# Shaping a minibinder against an SMI1/KNR4 family protein

The target was an SMI1/KNR4 family protein from Gammaproteobacteria, or possibly one domain of it. Its binding site spanned several strands bearing aromatic and acidic side chains, along with neighboring loops and helices.

Target sequence: MKPTLPILEICPHQGIGPVCLGDTRAMARDALAAAGFPLESSNGPTDYFCQAAIHAECDEQGLVWFIGISQNERYLARYQGVDVFSLSAGDLFSLIASTDDSGAHEFTDSEYLFPGQIITLWDADEQYDRQGNETRPVWAQVGIGNSAYAEAIAAI

The starting binder, a helical protein of 90 residues: SELAKKIDNYTRDNAVDVIDEFIEAIDDFEKHVEKKGNELVARYLKDFLEFKKELEEVKKQVDDMSENDLHFVFGWMPNIMRLIHIFMKK

Predicted complex (target, then binder):
Amino acid sequence: MKPTLPILEICPHQGIGPVCLGDTRAMARDALAAAGFPLESSNGPTDYFCQAAIHAECDEQGLVWFIGISQNERYLARYQGVDVFSLSAGDLFSLIASTDDSGAHEFTDSEYLFPGQIITLWDADEQYDRQGNETRPVWAQVGIGNSAYAEAIAAI
Amino acid sequence: SELAKKIDNYTRDNAVDVIDEFIEAIDDFEKHVEKKGNELVARYLKDFLEFKKELEEVKKQVDDMSENDLHFVFGWMPNIMRLIHIFMKK
């Protein structure tokens, strides 16, 4: 019997895995610690977990308004049941775009925000397989935010 | 995104140089915030400047730091680079 990796499902408008948008900072820390990812460090409004692969950013009221996740061996990050770091950057982009209900989207590889679901993609880069034989572009981070986050970013 | 690639692929031999480039990005961001002004952006700048102070100390200790400690320090950089990228596009 093999150990099962935690599944951190990316659920737009709701949360990623055990962390919900709108949680207090303390609630997010407790939820991630209970899932096996205790708080490691903080920088201002941002808490980092799991070798900095998971982070939660809080608004001025101390409520989580953005959650970011990167590839890490200690969990499976999924969107609509699909491992987001197993797909090429273009395929993940297309999957998210097909659901976003916000019109046409044109792929870029540096940074993207899907306004319907408030999903962010950061820094598609070529990744070698474990043996270093072949690369494909894979996103470095997938994130979600709430409407207040999206409005604040838009107002800049 | 050349800096983002360097951050992801740093080595012990180039770690100080990558940190210096990252500090330059924070310094450029600081100049941008002074010209444009925005309360959210200014709040993040304060936190990035605290991290810059930590990085100045890390540069002095790189040879003595474990690989885990270096990885921990570099682990913050991708998200900070993302935020700087977003904020400077304006």

All structures and binding outcomes here were computed, and none was measured. Each design was made from the running best and compared with it.

## Design 1: F48I/K90M

The verdict on F48I/K90M was reduced predicted binding. The binder's last residue, Lys90, had rested against target Ile156, whereas methionine found no steady partner. Position 48, in binder helix 3, only grazed target Asn43 before and after. The lost terminal contact may have mattered, though either substitution could have been responsible.

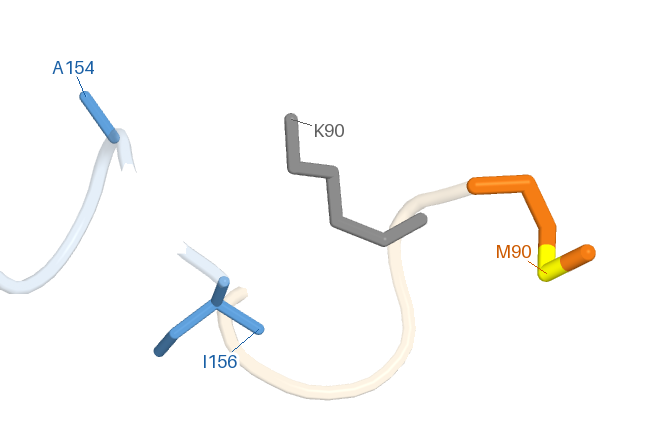
K90M near target Ala154 and Ile156, with the old side chain gray, the new one orange and target residues blue. These views use one predicted model apiece and draw its polar contacts as dashes; a bond that most other predictions lack is treated as absent in the text.

## Design 2: F48L/I86K

I'd call F48L/I86K a heavy loser for predicted binding. Ile86, in binder helix 4, had sat against target Glu111 and Ile153, while the variant could not be placed reliably on the target. Lysine might suit the glutamate but be costly beside the nonpolar isoleucine. Replacing binder Phe48 could also have contributed.

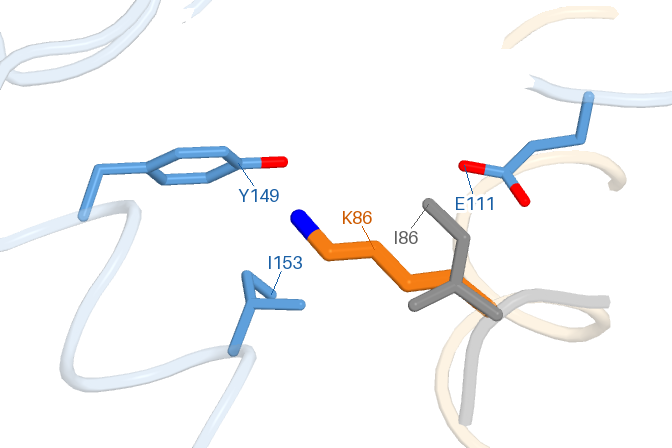
I86K laid onto the earlier design's pose, with target Glu111, Tyr149 and Ile153.

## Design 3: I86D/F87K

With I86D/F87K, predicted affinity fell steeply. Binder Ile86 and Phe87 had covered target Ile153 and Ile156, respectively, and no convincing binding arrangement emerged without them. Burying charges against a greasy patch means stripping away their water, a plausible reason for the drop.

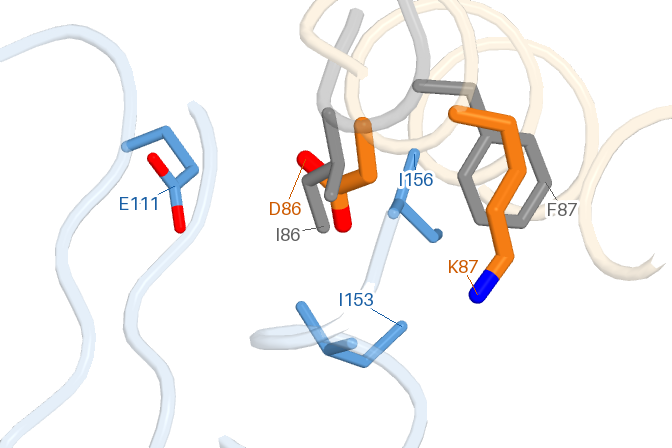
I86D/F87K laid onto the earlier design's pose, with target Glu111, Ile153 and Ile156.

## Design 4: Y44I/I80V

For Y44I/I80V, the computed verdict was greatly reduced binding, leaving the start as the running best. Tyr44, in binder helix 3, had touched target Pro45 and hydrogen-bonded to target Glu57, a bond isoleucine's side chain cannot make. Binder Ile80 had only skimmed the target. That made the tyrosine the likelier cause, although the variant gave no dependable pose to inspect.

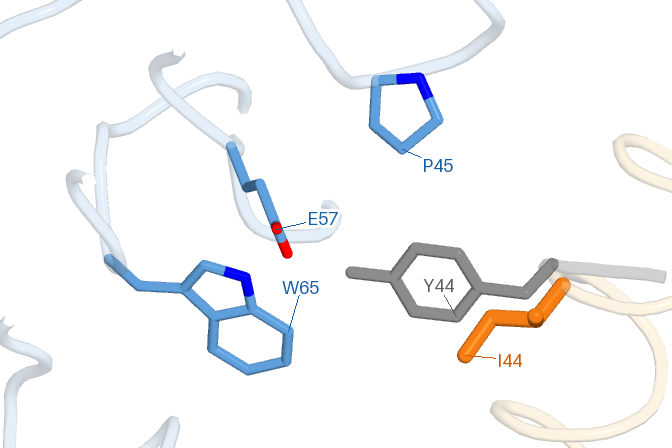
Y44I with target Pro45, Glu57 and Trp65.

## Design 5: W76I

I'd call W76I a predicted winner, and it became the running best. In binder helix 4, Trp76 had hydrogen-bonded to target Ser41 and spread across Ser42, Asn43 and Tyr48. Isoleucine kept only the Tyr48 contact. However, binder Phe72 now reached target Gln51 and Ala52, and the backbone of binder Pro78 hydrogen-bonded to target Trp122. The smaller side chain may have let the helix settle more comfortably.

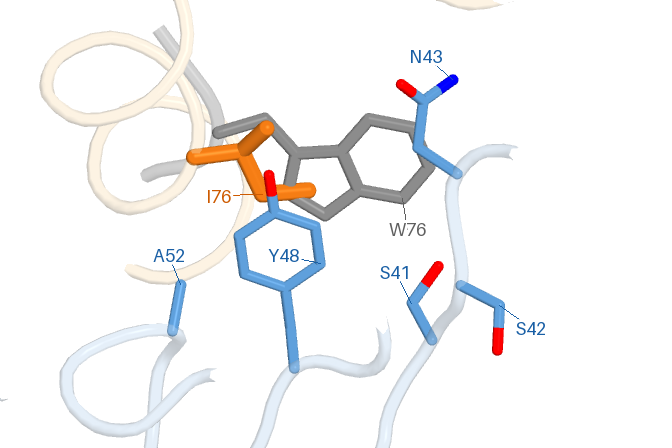
W76I with target Ser41, Asn43 and Tyr48.

## Design 6: M81W/R82F

Where M81W/R82F was made, modelled affinity dropped sharply. Arg82, in binder helix 4, had formed a salt bridge with target Glu57, hydrogen-bonded to Gln141 and Tyr149, and lain against Phe66 and Trp122. Phenylalanine touched target Glu111, Thr120 and Trp122 but could supply none of those polar bonds. The binder's new Trp81 also met Trp122, so extra aromatic contact apparently could not compensate.

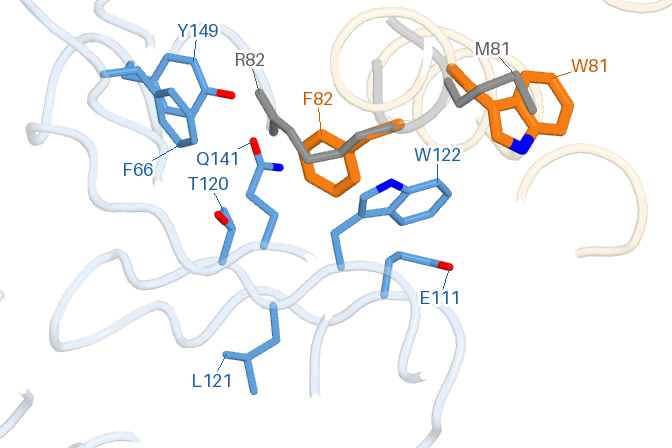
M81W/R82F with target Phe66, Glu111, Trp122, Gln141 and Tyr149.

## Design 7: K5Y/H71L

The verdict on K5Y/H71L was essentially unchanged predicted binding, and the pair was not kept. Position 5, in binder helix 1, traded a glancing contact with target Asp125 for one with Glu126. Position 71, in helix 4, brushed target Gln51 as either histidine or leucine. Neither substitution seemed to engage the target enough to matter.

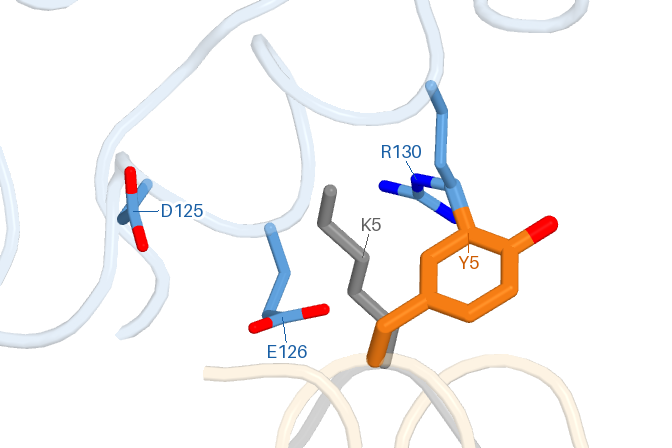
K5Y with target Asp125, Glu126 and Arg130.

## Design 8: I80M/L83D

I'd call I80M/L83D neutral for predicted binding, so the running best stood. In binder helix 4, Met80 reached target Asn43, while Asp83 put a negative charge near target Glu57. Binder Arg43 lost its salt bridge to target Glu60, and binder Leu40 gained contact with target Ile156. New packing may have offset the poorer electrostatics.

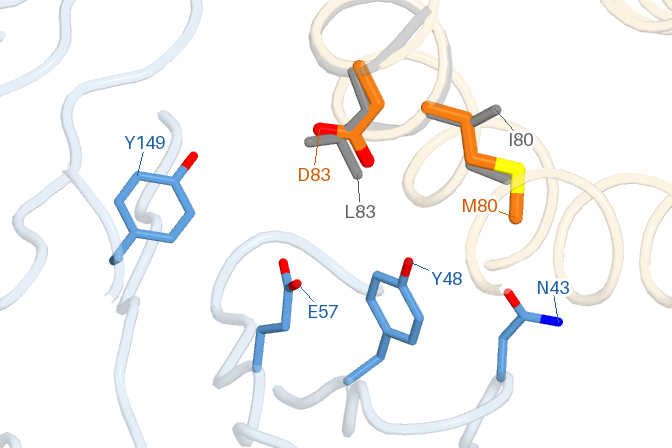
I80M/L83D with target Asn43, Tyr48 and Glu57.

## Design 9: R82V/H85M

With R82V/H85M, expected affinity plunged. Valine retained contact with target Trp122 but lost arginine's salt bridge and hydrogen bonds. One helical turn along, binder His85 had nestled against target Glu111 and Trp122, which methionine hardly reached. Binder Asn79 also lost its hydrogen bond to target Glu57, suggesting a wider loosening of this polar network.

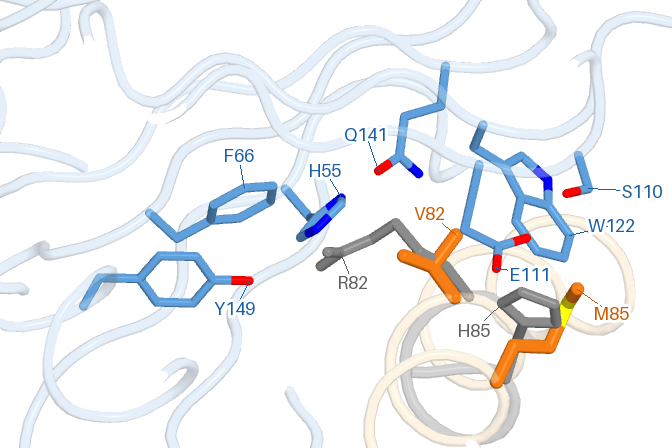
R82V/H85M with target Glu111, Trp122, Gln141 and Tyr149.

## Design 10: H71K/F72I

The verdict on H71K/F72I was greatly improved predicted binding, and both joined W76I in the running best. Binder Lys71 lay against target Gln51, which histidine had only brushed. Binder Ile72 kept phenylalanine's contact with target Glu40 but gave up Ser41, Gln51 and Ala52. Farther away, binder Lys90 gained contact with target Ile153. Lysine's reach may have helped, but these modest changes did not fully explain so large a gain.

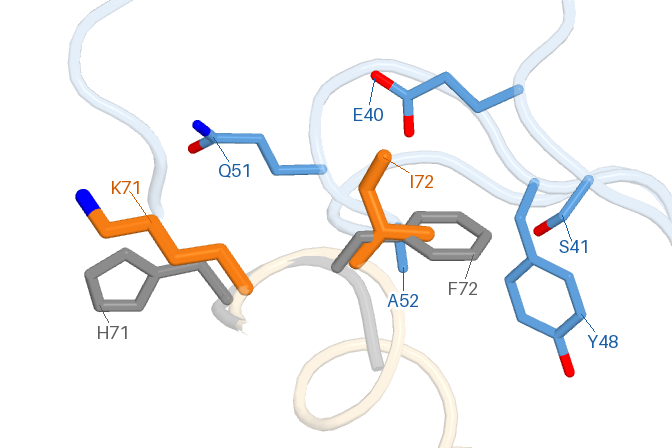
H71K/F72I with target Glu40, Ser41, Gln51 and Ala52.

## Design 11: Y44F/R82S

I'd call Y44F/R82S a loser for predicted binding. Binder Phe44 still touched target Glu57 but lacked the hydroxyl to hydrogen-bond with it. Binder Ser82 stayed against target Trp122 while losing Phe66 and the bonds to Gln141 and Tyr149. Both substitutions removed polar links, so either could have caused the decline.

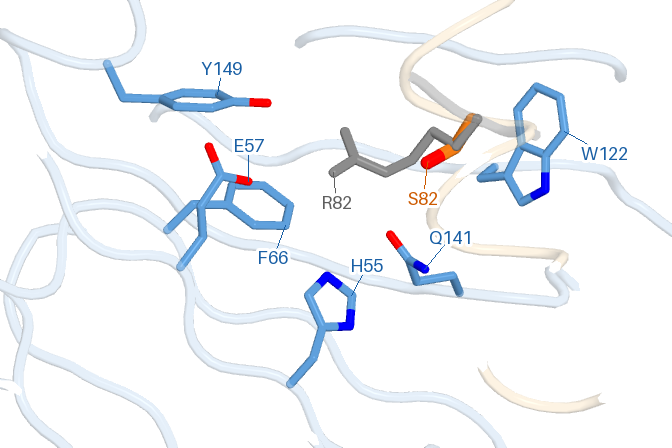
R82S with target Phe66, Trp122, Gln141 and Tyr149.

## Design 12: N38L

Where N38L was made, predicted affinity fell. Asn38, in the loop before binder helix 3, had leaned on target Ile156. Leucine, although more hydrophobic, scarcely met it, and binder Lys90 lost contact with target Ile153. Asparagine often stabilizes turns and helix starts, so it may have been holding the local shape.

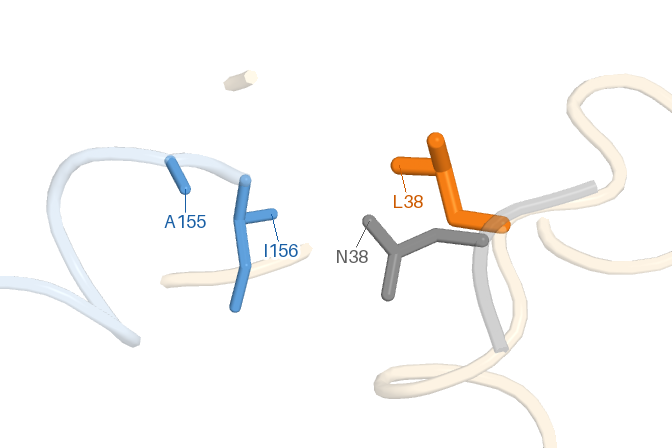
N38L with target Ala155 and Ile156.

## Design 13: N79Q/I86F

For N79Q/I86F, the computed verdict was roughly unchanged binding, and neither was kept. Binder Asn79 had hydrogen-bonded to target Tyr48 and His55, whereas the longer glutamine bonded to Ser70, Gln141 and the Ala52 backbone. Binder Phe86 kept target Glu111 and added Trp122 and Ile153. The pose shifted, with binder Arg82 exchanging target Phe66 and Gln141 for a salt bridge to Asp123. Gains and losses apparently balanced.

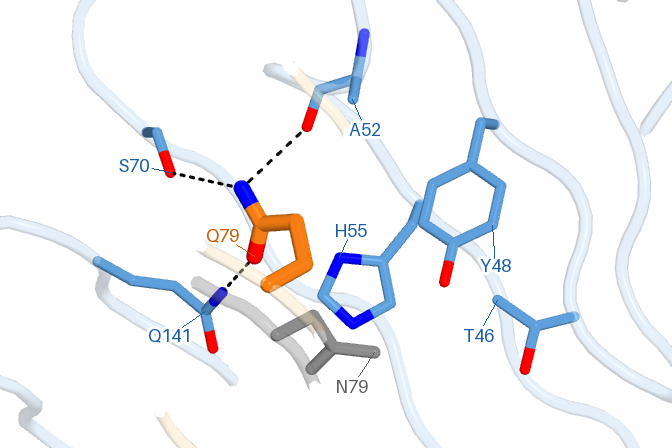
N79Q with target Tyr48, Ala52, His55, Ser70 and Gln141.

## Design 14: I72L

I'd call I72L neutral for modelled binding, so isoleucine stayed. Leucine touched target Glu40 and recovered the Ser41, Gln51 and Ala52 contacts once made by binder Phe72. Those contacts therefore seemed to matter little, and shedding them was probably not the source of the gain in design 10.

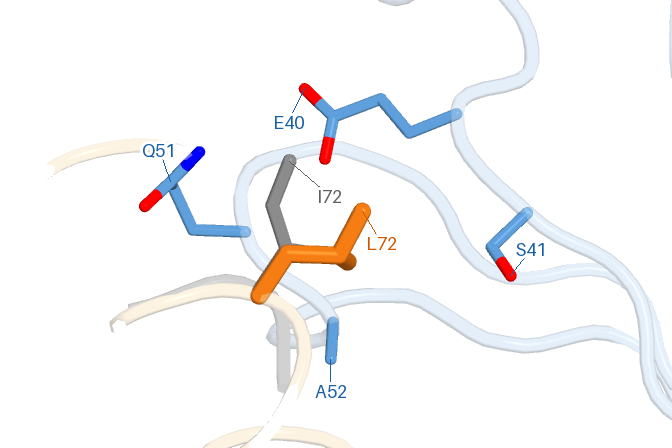
I72L with target Glu40, Ser41, Gln51 and Ala52.

## Design 15: D8R/V41L

With D8R/V41L, predicted affinity climbed, and both were carried forward. Asp8, in binder helix 1, had sat near the similarly negative target Asp125. Arginine removed that pairing, lay along target Gln127 and Tyr128, and hydrogen-bonded to the Gln127 backbone. In binder helix 3, Leu41 preserved valine's contact with target Ile156, now joined by binder Leu40. Charge relief and snugger packing could both have helped.

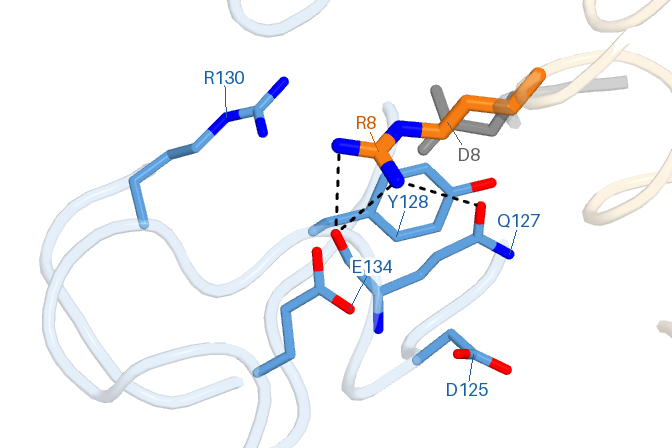
D8R with target Asp125, Gln127 and Tyr128.

## The overall best

Design 15, carrying D8R/V41L/H71K/F72I/W76I, finished on top and was predicted to bind far better than the start, with a confidently modelled interface.

Final sequence: SELAKKIRNYTRDNAVDVIDEFIEAIDDFEKHVEKKGNELLARYLKDFLEFKKELEEVKKQVDDMSENDLKIVFGIMPNIMRLIHIFMKK

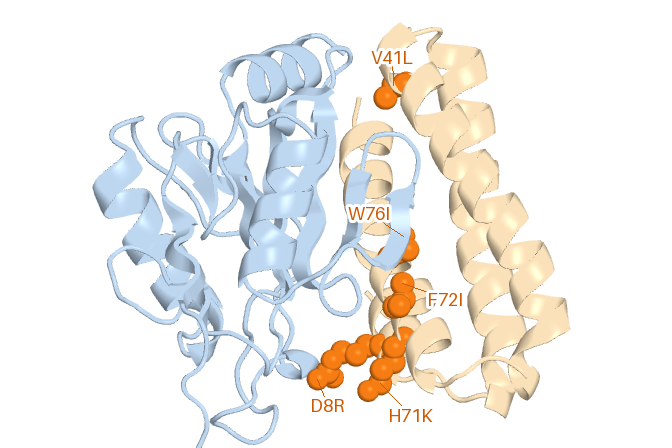
The final complex, with the target pale blue, the binder pale orange and side chains that differ from the start as orange spheres.

## What this target wants from a binder

Binder helix 4 carried much of the interface. The predictions favored arginine at 82, able to lie against target Trp122 while reaching polar partners. Every design replacing it fared worse, though each included a second substitution. Nearby on the binder, they favored isoleucine over tryptophan at 76, and Lys71 together with isoleucine or leucine at 72. The best designs also kept an amide at 79, His85, and hydrophobic residues at 86 and 87.

Elsewhere on the binder, the predictions favored Asn38 in the loop, Tyr44 with its hydroxyl bonding to target Glu57, and Arg8 paired with Leu41. They argued against charges at binder positions 86 and 87, and against sacrificing the hydrogen bonds at 44 and 82. Extra bulk or extra contacts alone did not reliably improve predicted binding.